Sequence variation in a minibinder against a deazaflavin-dependent oxidoreductase

The target was a nitroreductase family deazaflavin-dependent oxidoreductase from Actinomycetes: METATPTARMTPKDRRATAIMRWVGPVHTALLRAVRGRAMWRFRGGDVVLLTHTGRRSGRQYTVPLLHLRDGEDVLVAASNGGVDAEPQWWLNLQDSPYAEIEIRGERRAVVAEAVPDAEHDELWQRFRAIGGMYDKYQAGVRRRITLVRLRPYRAR

The starting design was an 86-residue minibinder: QDDEDMTLEQAIEKLIDLIEAYAAIAPIYEAVRRVTREAEASGEASEDELDDGEEFENFLQQLLQEYAFWIFATYLLVQEKAAEAQ

Predicted structure:
């Protein structure tokens, strides 16, 4: 006699979610390309850097957009995480592997990351505050002192 | 430097463009968060797929934070320019 229809192996919801996940990579790449193509213009001394860093769990390369300031040949970024009390993933990754690449307006440079020391922090923090008032809100929203990160030009010998 | 040369009309147009970009990206961010959670709960997504989803989510979060900053900064510029025109 004919057996009952087998029980479902995957629900339609599970199949839909898994299928959509295959598009994450291509959509991510397209948005990154669009960000690269835009002149994210200067405003009060701030500009956007694309930071490519190595994931501490996966070993793969990931890229994030960050507001930056220049300090001579160095680039400064803030680990503000938008006022979330946890450190951003890109800074956790840089603490494991500090060698990275930055891209500013299409020009790529190899860099090495380090936390700004306490002695320099307050002066450099004022420069970030001068761009706009959001940094005060970010700092007020967290219990940690927001880390400033220096990205220095790196040349392998 | 660029904001010093900008007219009130140009600042308003920039503000509108930034708001429109934020509004276009925000639903993508929310959708990625939802789909990644659903894929994780299903048990059918690979570790690489879940890692990719998490990293895309982090990218979108950072991108929205940058647009929010530029919106706020440009709004202040519009207020400055409007006051000067008075």
């Amino acid at each position: 006699m004919e057996t009952a229809t087998p029980t479902a192996r995957m629900t339609p919801k599970d199949r839909r979610a898994t299928a959509i996940m295959r598009w994450v990579g291509p959509v991510h790449t397209a948005l990154l390309r669009a960000v690269r193509g835009r002149a994210m213009w200067r405003f009060r001394g701030g500009d956007v850097v694309l930071l490519t860093h190595t994931g501490r769990r996966s070993g793969r390369q990931y890229t994030v957009p960050l507001l930056h300031l220049r300090d001579g040949e160095d680039v400064l970024v803030a680990a503000s995480n938008g006022g979330v009390d946890a450190e951003p993933q890109w800074w956790l990754n840089l603490q494991d592997s500090p060698y990275a690449e930055i891209e500013i307006r299409g020009e790529r440079r190899a860099v090495v990351a380090e936390a700004v020391p306490d002695a320099e922090h307050d002066e450099l923090w004022q420069r970030f505050r001068a761009i706009g008032g959001m940094y005060d809100k970010y700092q007020a929203g967290v219990r940690r002192r927001i880390t400033l990160v220096r990205l220095r030009p790196y040349r392998a010998r | 430097q660029d904001d010093e040369d900008m007219t009130l009309e140009q600042a308003i147009e920039k503000l509108i463009d930034l708001i429109e970009a934020y509004a276009a990206i925000a639903p993508i961010y929310e959708a990625v968060r939802r789909v990644t959670r659903e894929a994780e709960a299903s048990g059918e997504a690979s570790e690489d797929e879940l890692d990719d989803g998490e990293e895309f989510e982090n990218f979108l979060q950072q991108l929205l934070q940058e647009y929010a900053f530029w919106i706020f900064a440009t709004y202040l510029l519009v207020q400055e320019k409007a006051a000067e025109a008075q």

All structures and outcomes below were computed predictions, untested by experiment.

The first round tried G53L in the binder's second helix, where glycine only grazed target M21 and V24. The mutation amounted to a large downgrade in predicted binding. The variant could not be placed confidently, so no contacts explained the loss, and the starting design remained the running best.

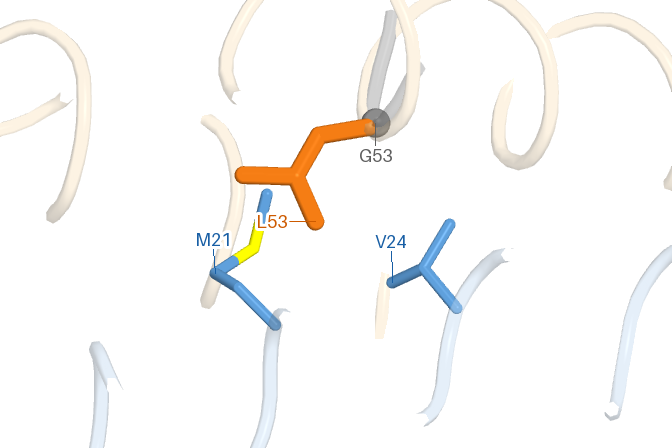
G53L overlaid on the earlier pose near target M21 and V24, with the old side chain gray, the new orange and target residues blue. Each close-up shows one of several predicted models, with close polar atoms joined by dashes; the text counts only contacts that most of the models share.

Round two tried E66F, replacing a glutamate that lay against target L66 and L67 and hydrogen-bonded to the latter's backbone. Introduced into this binder, it was a severe setback for modelled binding. No reliable pose emerged, perhaps because a rigid ring was too bulky so near the target's strand.

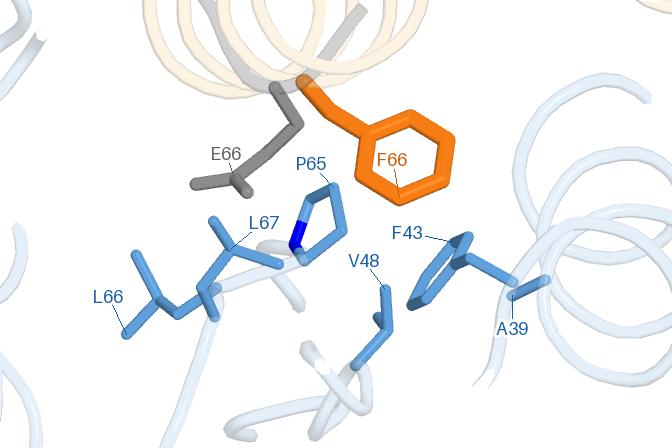
E66F beside target P65, L66 and L67.

Round three tried E55N, where glutamate rested on target Y62. According to the prediction, it made the binder far better at holding the target, and it was kept. Asparagine retained that contact and hydrogen-bonded to target N93, suggesting that a shorter, neutral amide fitted better. Salt bridges to target K13 and R57 also appeared elsewhere.

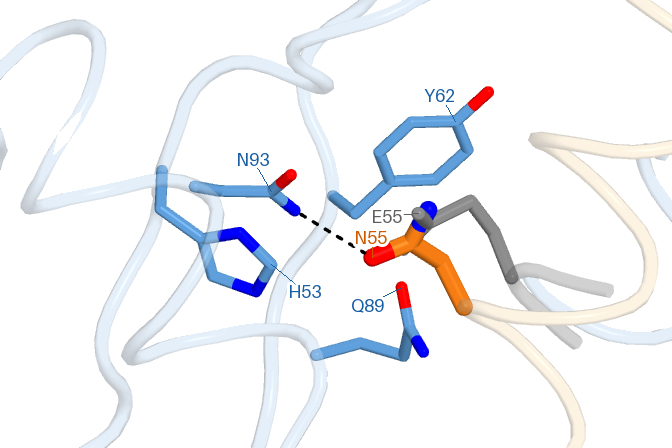
E55N with target Y62 and N93.

Round four tried D52A, removing an aspartate that formed a salt bridge with target R60 and hydrogen bonds with target Y62. When it entered the running best, predicted binding weakened. Alanine merely brushed target V24, and nearby contacts with target R57 and S58 vanished, so the carboxylate probably steadied this polar patch.

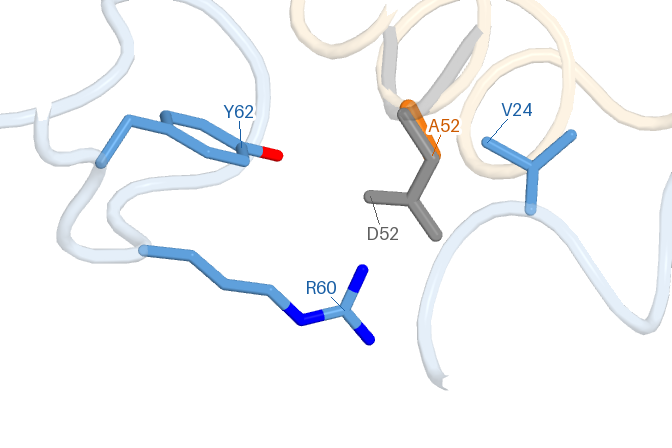
D52A with target V24, R60 and Y62.

Round five combined D52H, L63F and Y67L. Binder D52 had engaged target R60 and Y62, L63 had touched target V35 and P65, and Y67 had hydrogen-bonded to target R38. The set represented a large downgrade in computed binding. Histidine met target V24 instead, phenylalanine added target L31, and leucine scarcely reached target M40. Lost polar bonds were a plausible cause, though no mutation could be blamed individually.

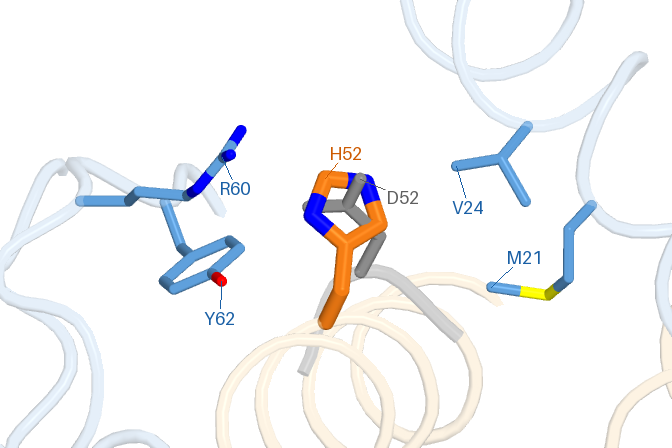
D52H among target M21, V24, R60 and Y62.

Round six tried E44D at a binder loop residue touching target M10. In this binder, it was a neutral change for predicted binding and was not kept. Aspartate preserved both charge and contact, so length apparently mattered little.

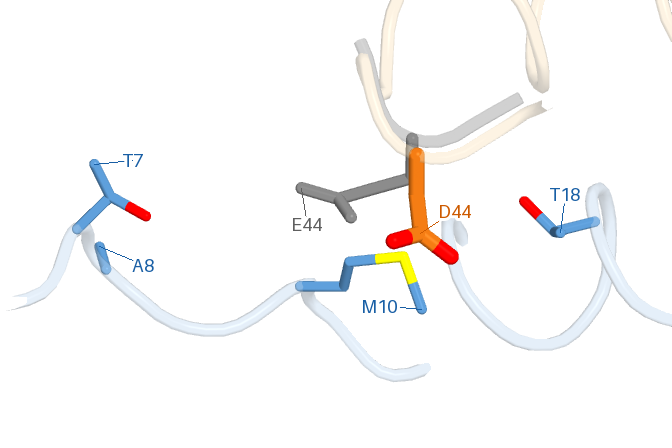
E44D near target M10.

Round seven paired G53L with W70Y. The glycine had skimmed target M21 and V24, while the tryptophan lay against target W41, R42, F43 and G46. The pair was predicted to make the binder better at holding the target, and both were carried forward. Leucine settled against target M21, while tyrosine hydrogen-bonded to the backbone of target W41 and contacted target F43, V48 and L67. Since G53L alone had fared badly, its effect seemed to depend on its surroundings, which now included binder N55 and Y70.

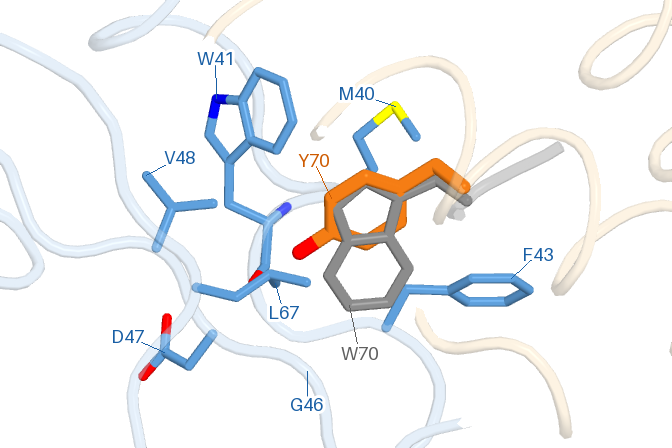
W70Y among target W41, F43, V48 and L67.

Round eight combined D51E and N55A. The aspartate had bonded to target R57 and S58, and the asparagine to target N93. When both were introduced into the running best, modelled binding weakened. Glutamate kept many polar contacts but lacked the salt bridge to target R57, while alanine touched target Y62 without the hydrogen bond to N93. Either loss could have contributed.

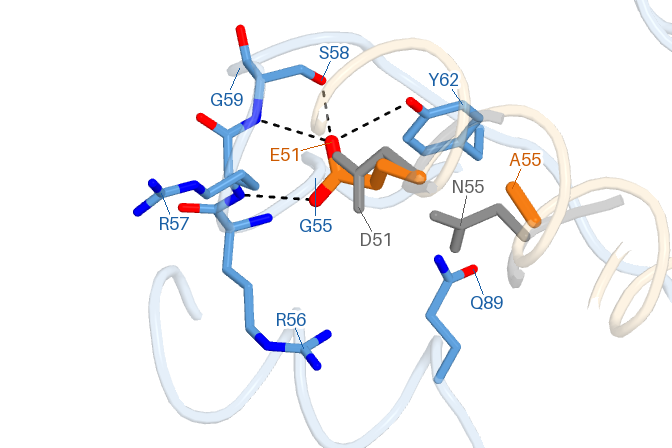
D51E and N55A with target R57, S58 and Y62.

Round nine tried F59H, at a ring nestled among target H28, L31, L32, V64 and P65. This was a steep downgrade in predicted binding. The binder had no dependable placement, probably because a smaller, polar ring suited this largely hydrophobic patch poorly.

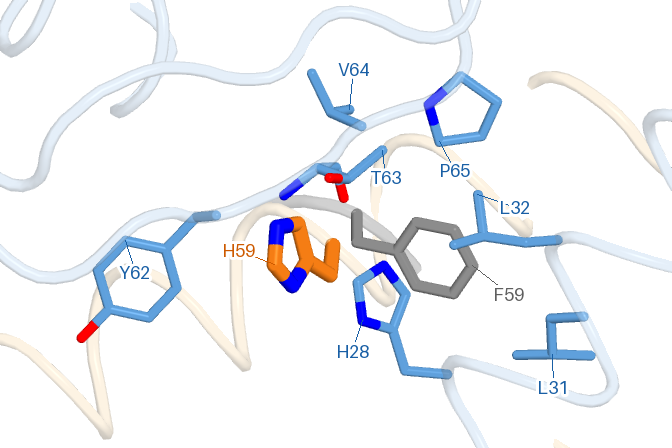
F59H among target H28, L31, L32 and P65.

Round ten tried L76N, where leucine made only glancing contact with target R44. Introduced into this binder, it improved computed binding and joined the running best. Asparagine touched the arginine just as lightly, although the backbone of binder A73 gained a hydrogen bond to it. The mutated residue's own contacts did not explain the gain.

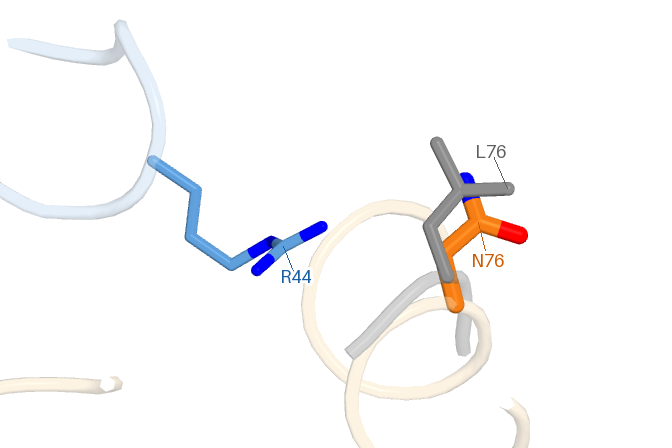
L76N near target R44.

Round eleven tried Y70W, replacing the tyrosine that bonded to the backbone of target W41 and touched target F43, G46, V48 and L67. According to the prediction, the binder became worse at holding the target. Tryptophan contacted target W41 and V48 without the hydrogen bond. This isolated reversal suggested that tyrosine's smaller ring and hydroxyl matched the site better.

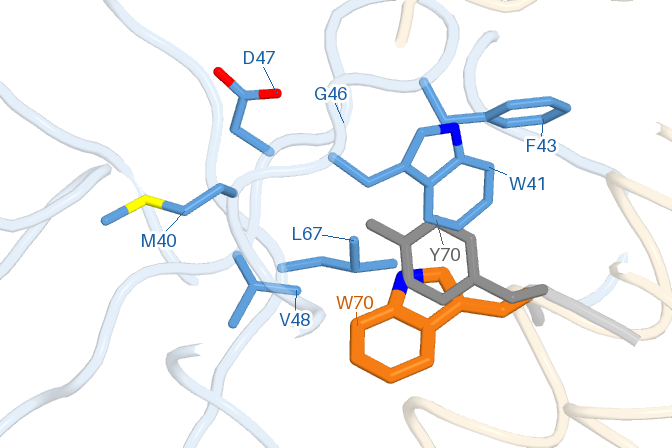
Y70W with target W41, F43, V48 and L67.

Round twelve tried F72E, at a position then lacking any stable target contact. When it was introduced into the running best, predicted binding was essentially unchanged, and it was set aside. Glutamate likewise found no lasting partner, which probably explained the indifference.

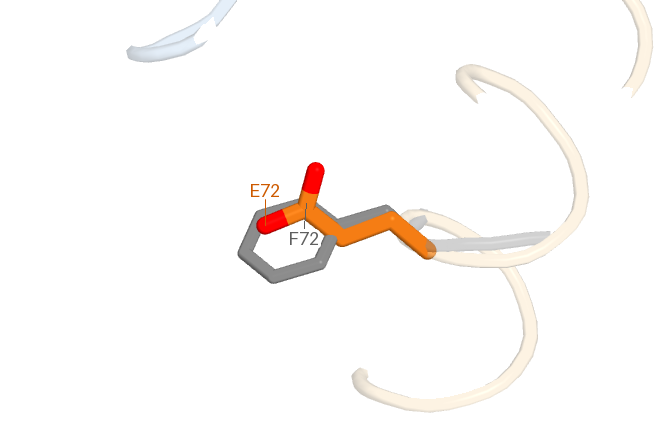
F72E, with no target residue close enough to draw.

Round thirteen combined D51F, E66V and F72E. Binder D51 had hydrogen-bonded to target R57 and S58, and E66 to the backbone of target L67, while F72 had no regular partner. Together they were an upgrade to modelled binding, and all were kept. Phenylalanine lay along target R60, Q61 and Y62, valine met target W41, P65 and L66, and glutamate bonded to the backbone of target M134. New packing may have outweighed lost polar contacts, including binder D52's salt bridge, but no single mutation could be credited, and F72E alone had been neutral.

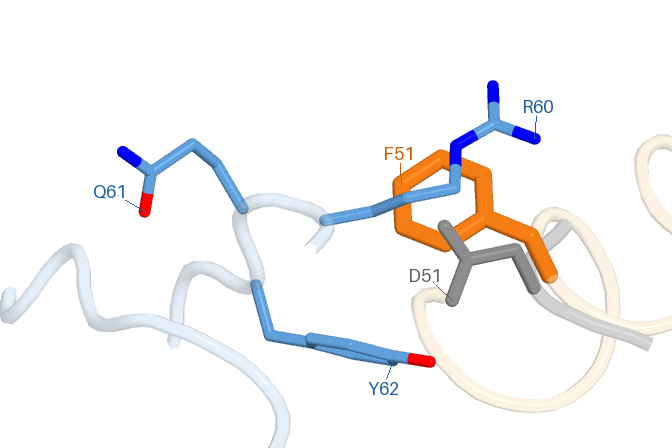
D51F beside target R60, Q61 and Y62, with the old binder overlaid on the new pose.

Round fourteen tried F69Y, at a ring contacting target G46, L67, I131 and M134. In this binder, it was a major setback for predicted binding. No trustworthy pose was found, possibly because the added hydroxyl lacked room or a partner in this nonpolar site.

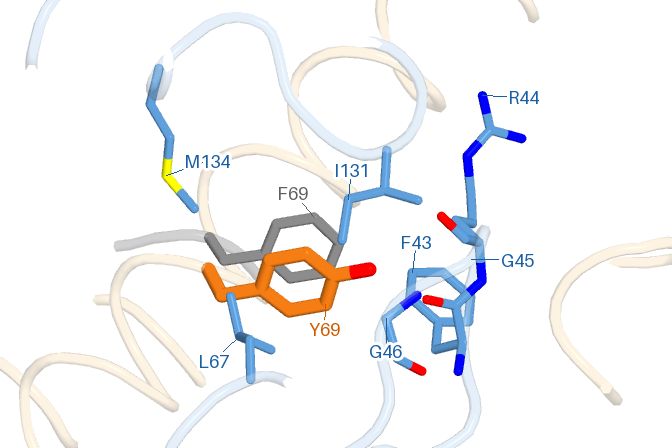
F69Y overlaid on the earlier pose near target G46, L67, I131 and M134.

Round fifteen tried F56M, where phenylalanine spanned V24, V27, H28 and L31 on a target helix. The prediction left the binder worse at holding the target. Methionine kept the other contacts but lost target L31, suggesting that the broad ring covered this surface better.

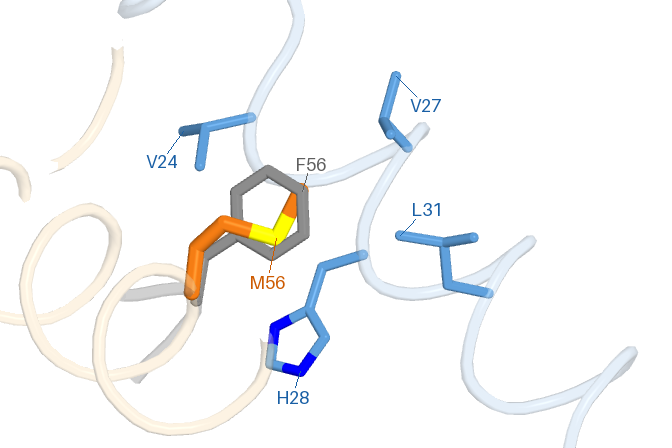
F56M against target V24, V27, H28 and L31.

The best design overall came from round thirteen, carried D51F, G53L, E55N, E66V, W70Y, F72E and L76N, and was predicted to bind far better than the start: QDDEDMTLEQAIEKLIDLIEAYAAIAPIYEAVRRVTREAEASGEASEDELFDLENFENFLQQLLQVYAFYIEATYNLVQEKAAEAQ

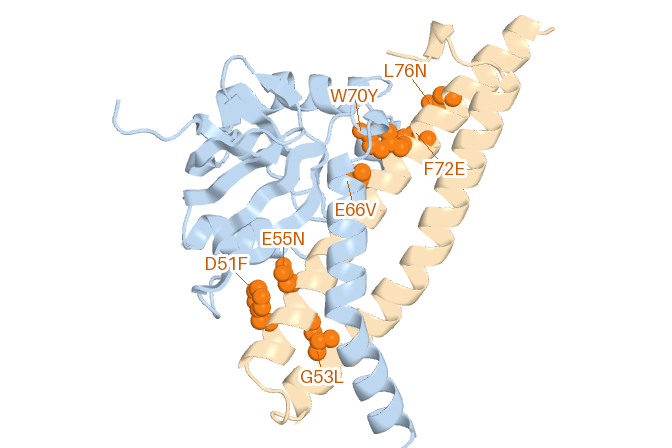
The final complex, with the target pale blue, the binder pale orange and side chains differing from the start as orange spheres.

The predictions favored an interface carried mainly by the binder's second helix. Phenylalanines at binder positions 56, 59 and 69 suited the target's hydrophobic patches, tyrosine at 70 combined packing with hydrogen bonds to the target backbone, and asparagine was preferred to glutamate at 55 and leucine at 76. Aspartate was favored at 52 when tested, while binder F51, L53, V66 and E72 were supported only in combinations. The predictions argued against more polar rings at 59 or 69, methionine at 56, tryptophan at 70, a bulky aromatic at 66, and leucine at 53 without accompanying changes.